# Mutating a nanobody against Rhodobacterales trigger factor

This site on trigger factor from Rhodobacterales posed a mixed chemical problem. Its strands carried aliphatic and aromatic side chains alongside arginine and glutamate, and its loops added further charges. A binder had to cover the nonpolar surface without leaving buried polar groups short of partners.

Target sequence: MRVLTDFEGAWQFEREITHADGTVARARGMAQFTPDNDGLAYRETGEIDVNGQVLTFERAYQWQADLSVHFDDGRYFHAVPPNGGQATHFCDPDTYVVTYDFVGWPTWIAKWAVSGPKKDYVMQTRYSPVSA

Starting nanobody (VHH) sequence: EVQLVESGGGQVETGGSLRLSCQASGSTGGLYITAWFRQRPGKEREFVATITRLGGITTYGSSVKGRFTISRDNAKSTVYLQMNSLKPEDTAVYYCYALDHPFSSWGQGTQVTVSS

The predicted pose of the binder on its target:
């Protein structure tokens, strides 16, 4: 059973995005959860390969004590199941399903699947502690 | 809920200019990175330009450098591609690509046709 403080600290990640149209994007980088008010500020930086072009990106979220995840402007995104498993984010007309896998903790996996009129892909991110 | 809508395509003569827009409707965490790719007839998609959300760092494909400019308006969640000195070889469907967690997204594309 995961609690918010289990995530605090630095993580390295490897990410793969597989699209149905044959496009494959890979990313790698670093993520940091740092204390921020009553939760943890999540920030990642990395590089993603899109059709042979390397693009640099940064992403930010806010994680709360109840394992709810919010965008950096405060809007609700989803909640992380403490024991792992699925959560759903509805984004009409698309349905987004995330699966969290904590079995190999402190290595953990977030897998997103989306299906919609113009989107069919899976994104899997594997996180490992930096000092492990 | 996050959708990318390209606009501003059309027909223009060689040497002309067009400005493409890519607007993210329902964007939630902002567009962490936005890029333009294009698909010329009979070719695979190729990189045109990219801009980062933080810092506004831009990079261009060699065939468009000096002629195209990518920019963004964060208040409107919109990224622009200003295309100047257009050539017939710029004829393509132009696609917006964005990384907006949890997903990367492609727009539907906008046709640009440059007549000789």

All structures and binding outcomes described here were predicted by computer, and none was measured. Numbering is sequential along each chain and follows no antibody scheme. Each round mutated the best binder so far, called the reference, and was judged against it.

## Round 1: T52S

There was reason to expect that T52S weakened binding, so the starting design remained the reference. Binder T52, in CDR2, had only grazed target T56, and the serine variant could not be placed on the target reliably. Serine keeps the hydroxyl and loses a methyl group, but so faint a contact did not explain the loss.

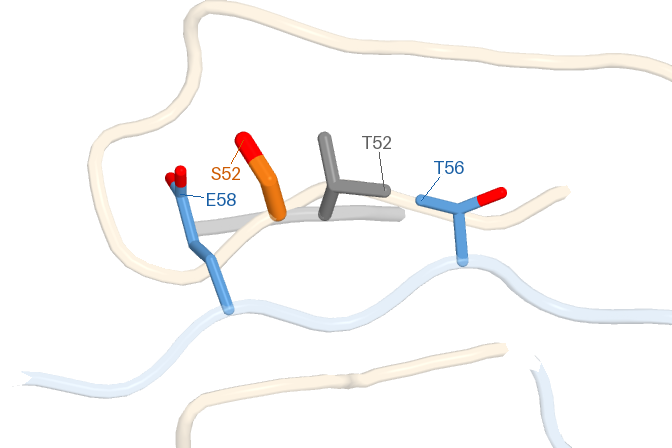
T52S is shown with the old side chain in gray, the new one in orange, and target T56 and E58 in blue. These views use one predicted model apiece and draw its polar contacts as dashes; the text counts only contacts that most of the models share.

## Round 2: S27Y and T28K

Predicted affinity after S27Y and T28K stood below that of the reference, and both were dropped. In CDR1, S27 had brushed target R75, while the tyrosine found no lasting partner. Binder T28 had rested against target F71 and formed a backbone hydrogen bond to R75. The lysine instead touched target C91 and brought a positive charge near R75. Repulsion was a plausible cause, although neither mutation was tested alone.

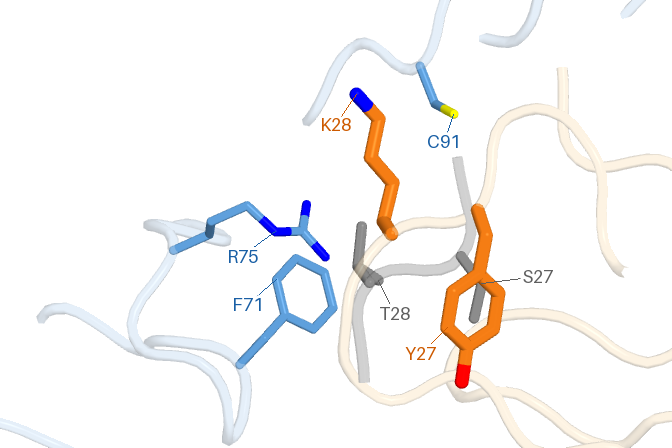
S27Y and T28K are shown with target F71, R75 and C91.

## Round 3: H101F and F103G

H101F with F103G was predicted to leave binding about unchanged, and the reference stayed. In CDR3, phenylalanine at 101 gave up histidine's hydrogen bonds to target R59 and Y61 but reached W112 and M123. Glycine at 103 lost the ring's packing against target Y96, W112, V114 and Y121, making only a backbone hydrogen bond to Y121. Gains and losses may have cancelled.

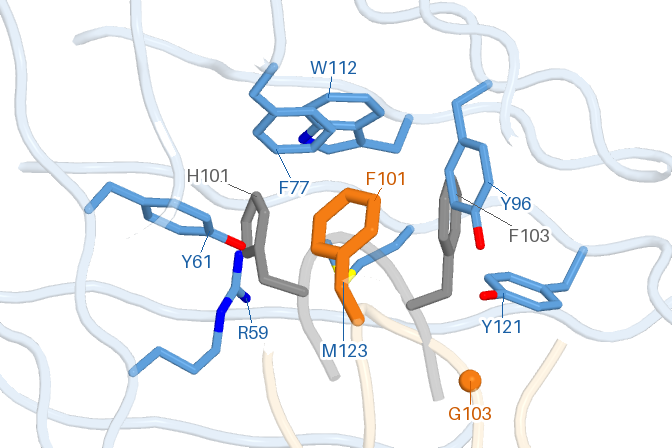
H101F and F103G are shown with target residues including R59, Y61, W112 and Y121.

## Round 4: I33L

In the modelled complex, the I33L variant bound more favorably than the reference and replaced it. Both side chains at this CDR1 position lay against target L55 and F57, a nonpolar patch suited to an aliphatic partner. Leucine branches one carbon farther from the backbone and may have fitted it better, but the unchanged contacts did not establish why.

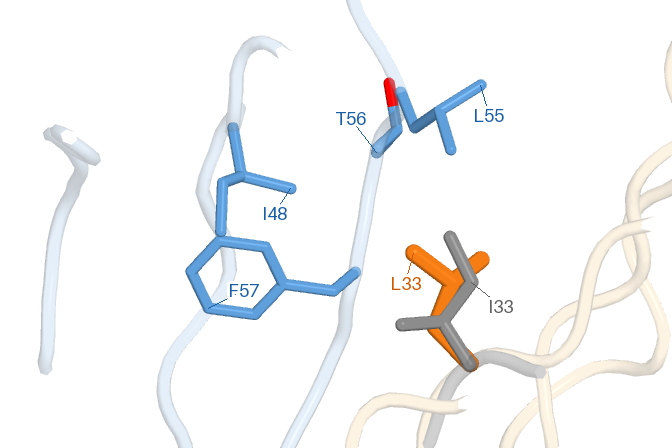
I33L is shown with target I48, L55, T56 and F57.

## Round 5: T28Q and Y32D

T28Q with Y32D was expected to make binding neither stronger nor weaker, and neither was kept. Binder Q28 retained the contacts with target R75 and C91, adding packing against F71 and a hydrogen bond to H89. Binder D32 stayed against target E58 and R59, trading tyrosine's hydrogen bond to the A60 backbone for a salt bridge with R59. The cost of stripping water from these polar groups may have offset their new interactions.

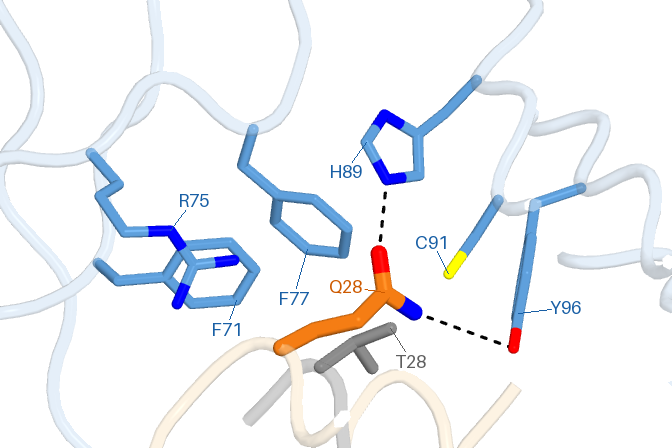
T28Q is shown with target residues including F71, R75, H89 and C91.

## Round 6: T52D

Computed affinity after T52D stood level with that of the reference, so threonine stayed. The light touch on target T56 gave way to no stable contact. Elsewhere, binder Y32 gained a hydrogen bond to target D72, while binder T28 lost its bond to target R75. Since aspartate was tolerated, the earlier serine result could not be read as a simple need for threonine's methyl group.

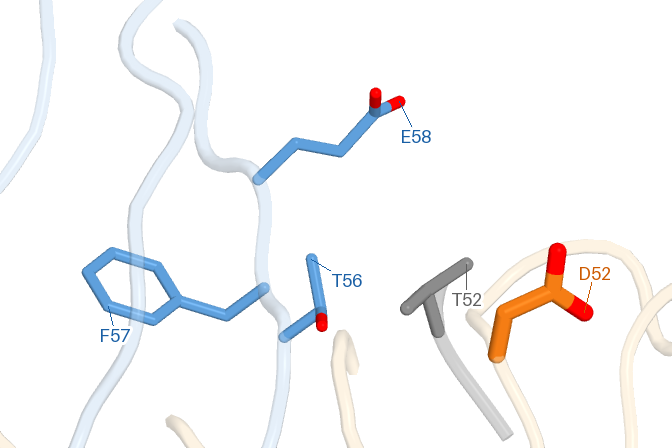
T52D is shown with target T56, F57 and E58.

## Round 7: F103S

In the computational screen, F103S was predicted to leave binding much as it was, and it was not adopted. Binder F103 had touched target Y96, V114, Y121 and M123, whereas serine kept only Y121, which binder P102 now also reached. Despite its aromatic surroundings, the large ring appeared dispensable.

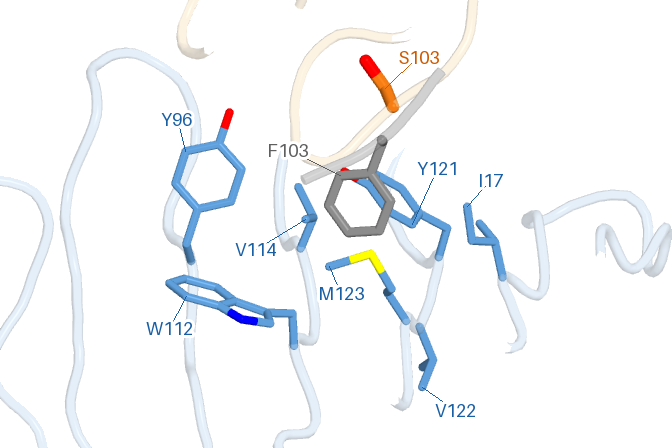
F103S is shown with target residues including Y96, V114, Y121 and M123.

## Round 8: L54F and P102G

The variant carrying L54F and P102G bound more favorably in the modelled complex and became the reference. In CDR2, L54 had touched only target E58. Phenylalanine extended to R43 and A60 and made a backbone hydrogen bond to E58. In CDR3, glycine exchanged proline's packing against target Y96 and W112 for a backbone hydrogen bond to Y121. Binder Y32 also paired its backbone with that of target E58.

The broader ring may have covered the strands better, and glycine, with its flexibility and free amide hydrogen, may have let CDR3 settle. This round did not separate the two effects.

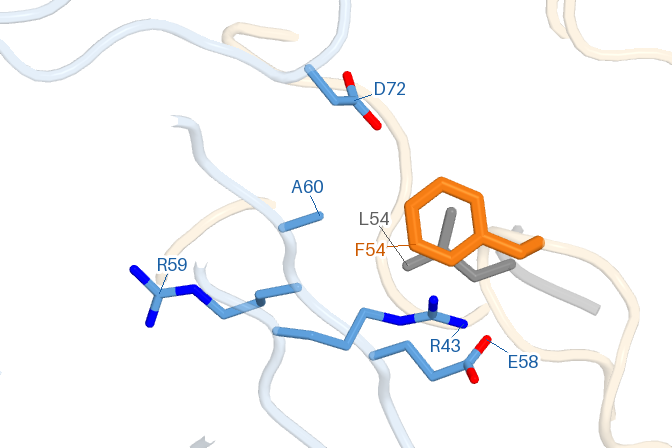
L54F is shown with target R43, E58, R59, A60 and D72.

## Round 9: T52Y and R53A

There was reason to expect that T52Y with R53A made binding far weaker, and the pair was discarded. In the reference, binder T52 now lay against target T56 and E58 and hydrogen-bonded to E58, while binder R53 formed a salt bridge with target D72. The variant had no dependable bound structure. Crowding by tyrosine and loss of the charge pair were both possible causes.

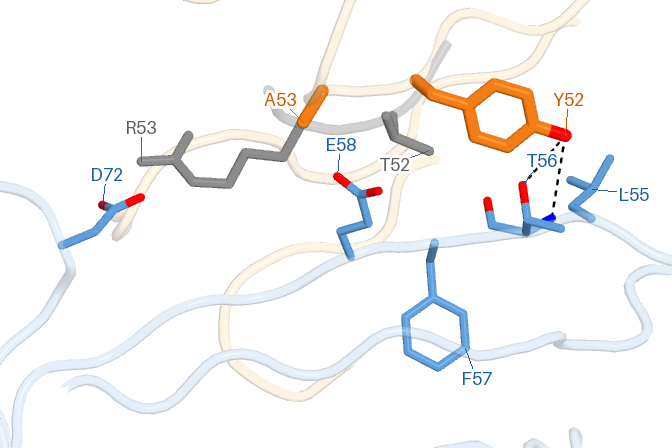
T52Y and R53A are shown with target residues including T56, E58 and D72.

## Round 10: T28S and G102P

Predicted affinity after T28S and G102P fell far below that of the reference, which was retained. Binder S28 kept the backbone bond to target R75 but lost threonine's contacts with F71, C91 and Y96. Binder P102 touched target Y96, V114 and Y121 without glycine's hydrogen bond, and the backbone pairing of binder Y32 with target E58 disappeared. This partial reversal of round 8 was consistent with a role for glycine, though T28S could have contributed.

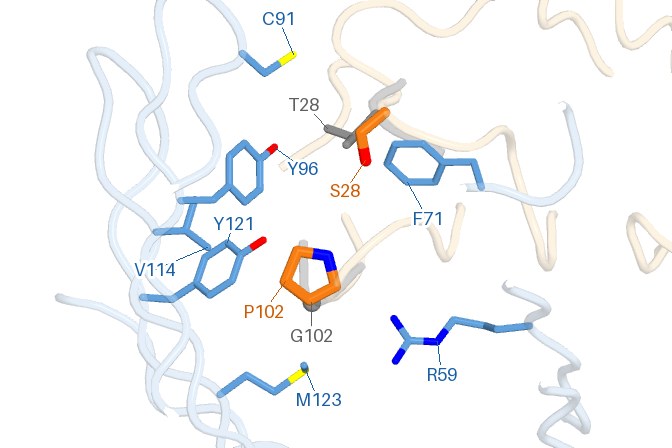
T28S and G102P are shown with target residues including F71, C91, Y96 and Y121.

## Round 11: D100E

D100E was predicted to strengthen binding and was carried forward. This CDR3 residue made only glancing contact with target Y121, both before and after. Glutamate holds the same charge one methylene farther out, and the contacts offered no explanation for the gain.

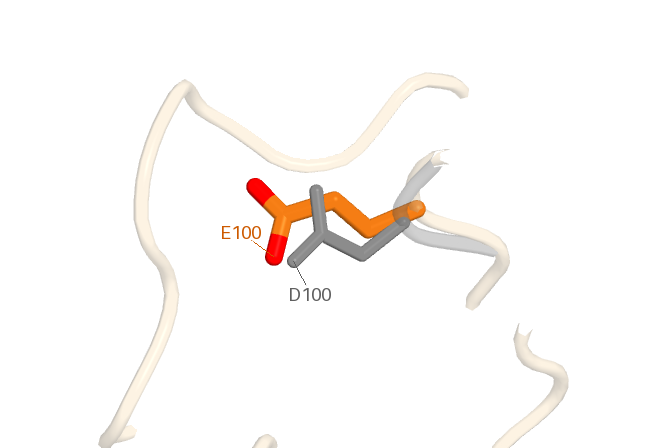
D100E is shown with no target residue close enough to be drawn.

## Round 12: F103D

In the modelled complex, the F103D variant bound less favorably than the reference and was set aside. Binder F103 had lain against target K119 and Y121, and aspartate kept only Y121. Binder H101 lost its hydrogen bond to target Y121, and binder E1 its salt bridge with target K118. Because serine had been tolerated in an earlier reference, a charge beside the target's aromatic residues seemed a likelier cause than the missing ring.

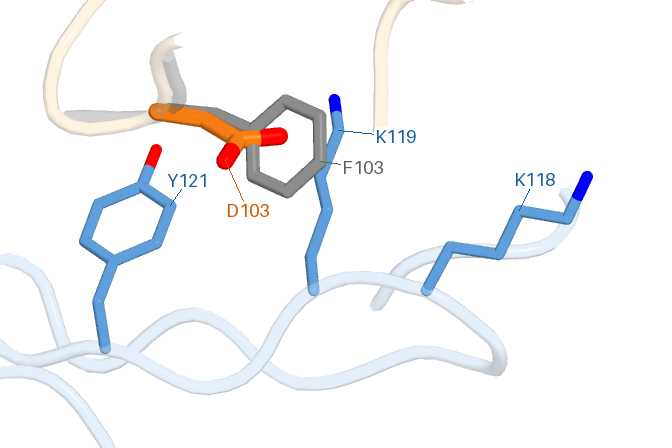
F103D is shown with target K118, K119 and Y121.

## Round 13: Y32S

Y32S was expected to make binding neither stronger nor weaker, and tyrosine stayed. Serine lost the packing against target F57 and the hydrogen bonds to R59 and Y61, but it still touched R59 and kept the backbone pairing with E58. The main chain therefore seemed to matter more here than the ring. Binder T28 also lost its contacts with target F71, R75 and C91, without a net penalty.

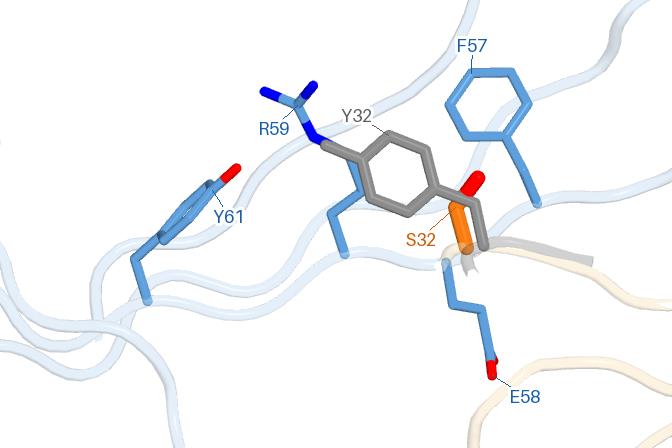
Y32S is shown with target F57, E58, R59 and Y61.

## Round 14: H101L

Computed affinity after H101L stood far below that of the reference, so histidine was kept. Binder H101 had nestled among target Y96, W112, Y121 and M123 and hydrogen-bonded to Y121. Leucine reached only Y96 and W112. This aromatic cluster probably favored a flat ring with a polar edge, and leucine offered neither feature.

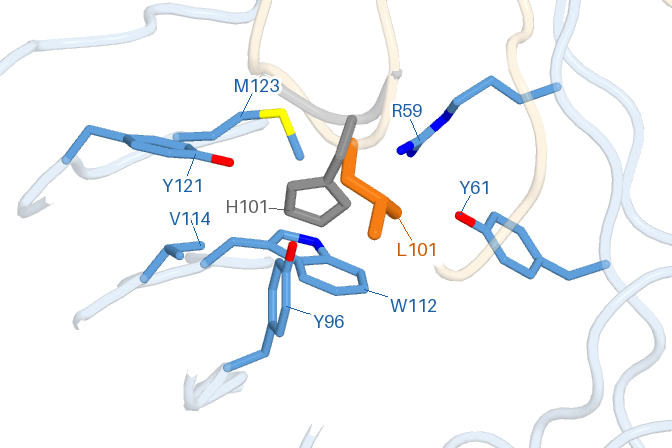
H101L is shown with target residues including Y96, W112, Y121 and M123.

## Round 15: G29P

In the computational screen, G29P was predicted to weaken binding greatly, and it was rejected. Binder G29 had skimmed target F71, D72 and R75. Proline settled against F71, while binder T28 lost its hold on target F71, R75 and C91. Those same losses had been tolerated in round 13, so proline's restriction of the CDR1 backbone was the more plausible cause.

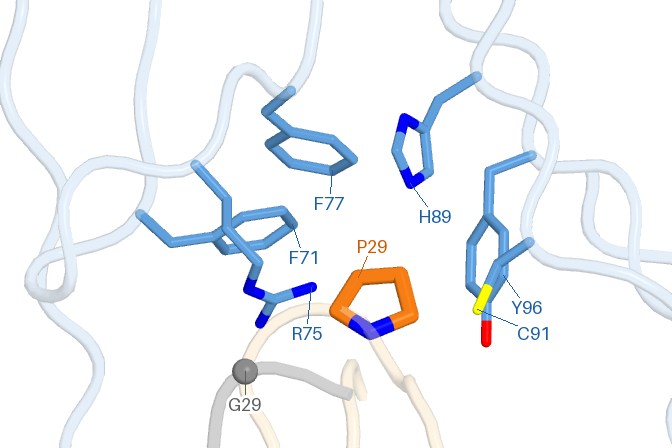
G29P is shown with target residues including F71, R75 and C91.

## Round 16: Y97N and L99R

The variant with Y97N and L99R was modelled as binding far less favorably, and the reference stood. Binder Y97 had covered target V50, and binder L99 had met target I48 and F57. No trustworthy placement emerged for the variant. An amide and a charged group would probably suit this nonpolar surface poorly, but their separate effects remained unknown.

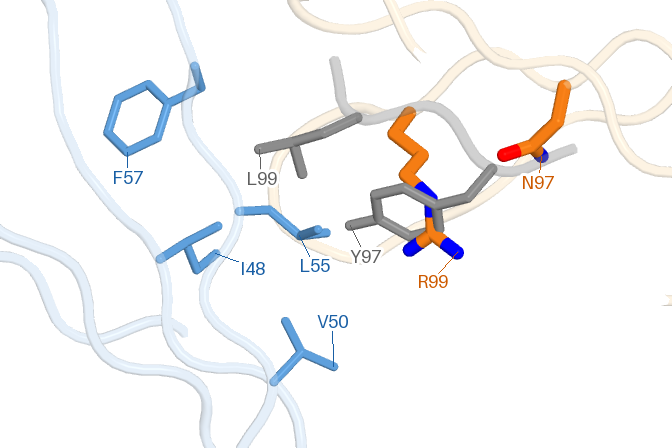
Y97N and L99R are shown with target I48, V50, L55 and F57.

## Round 17: H101F

There was reason to expect that H101F alone weakened binding, and it was not kept. Phenylalanine retained histidine's packing partners and added target R59, F77 and V114, yet lost the hydrogen bond to Y121. Its smaller penalty than leucine's suggested that ring shape and polarity both counted. The neutral result in round 3 had come with F103G and a different CDR3, in which histidine had other partners.

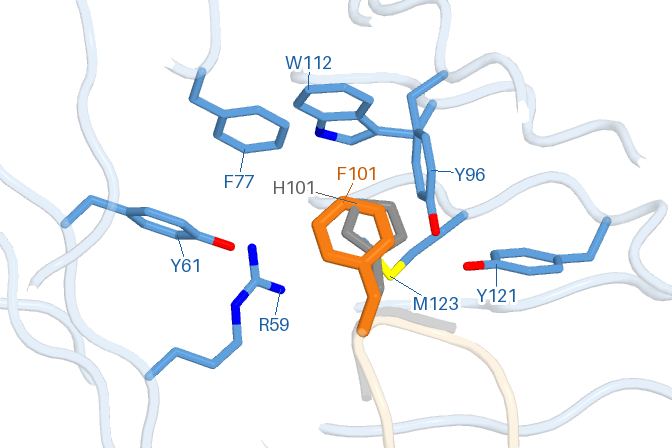
H101F is shown with target residues including R59, F77, W112 and Y121.

## Round 18: G30F

Predicted affinity after G30F stood far below that of the reference, and glycine remained. Binder G30 had no persistent target contact. Phenylalanine reached target F71, D72 and D73, while binder T28 lost touch with F71. The bulky ring may have distorted CDR1 or shielded the target's aspartates from water, although the contacts did not settle the cause.

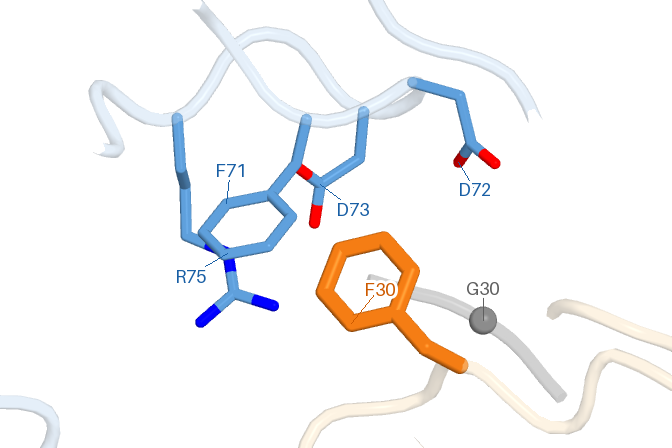
G30F is shown with target F71, D72, D73 and R75.

## The final design and what the target favored

The best design was the reference established in round 11, carrying I33L, L54F, D100E and P102G. It was predicted to bind far better than the starting nanobody, and its interface was modelled with confidence.

Final sequence: EVQLVESGGGQVETGGSLRLSCQASGSTGGLYLTAWFRQRPGKEREFVATITRFGGITTYGSSVKGRFTISRDNAKSTVYLQMNSLKPEDTAVYYCYALEHGFSSWGQGTQVTVSS

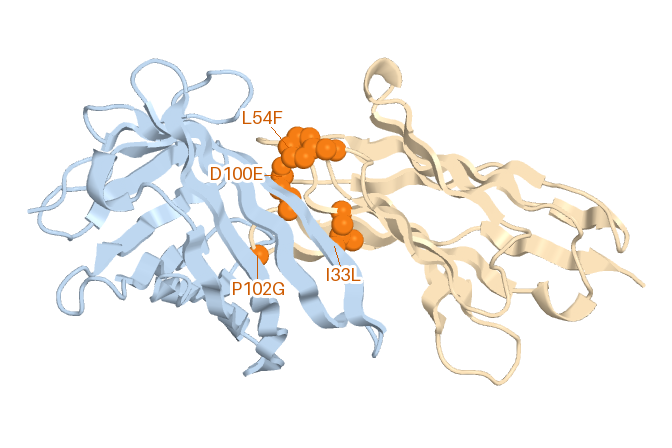
The final complex is shown with the target in pale blue, the binder in pale orange, and the side chains that differ from the start as orange spheres.

The predictions favored nonpolar cover for target I48, V50, L55 and F57. Binder L33, Y97 and L99 supplied it, with leucine preferred over isoleucine at 33, alongside the untested framework residues F37, F47 and W106. Against the target's aromatic cluster of Y96, W112 and Y121, they favored histidine at binder position 101, a ring that can also hydrogen-bond. Glycine at 102 and phenylalanine at 54 were supported as a pair, and glutamate was preferred at 100 for no evident reason.

Around target E58, the favored binder made backbone hydrogen bonds through positions 32 and 54, kept a small polar threonine at 52, and paired R53 with target D72. Binder positions 32 and 103 each tolerated serine, so neither appeared to need its ring.

In the binder, the predictions disfavored proline at 29, phenylalanine at 30, serine at 52, purely nonpolar replacements at 101 and aspartate at 103. Paired mutations cautioned, less specifically, against positive charge near target R75, bulk at 52 with loss of R53, proline at 102 with serine at 28, and polar residues at 97 and 99. Extra contact alone was a poor guide: the favored design combined nonpolar packing and well-placed hydrogen bonds with glycines in its binding loops.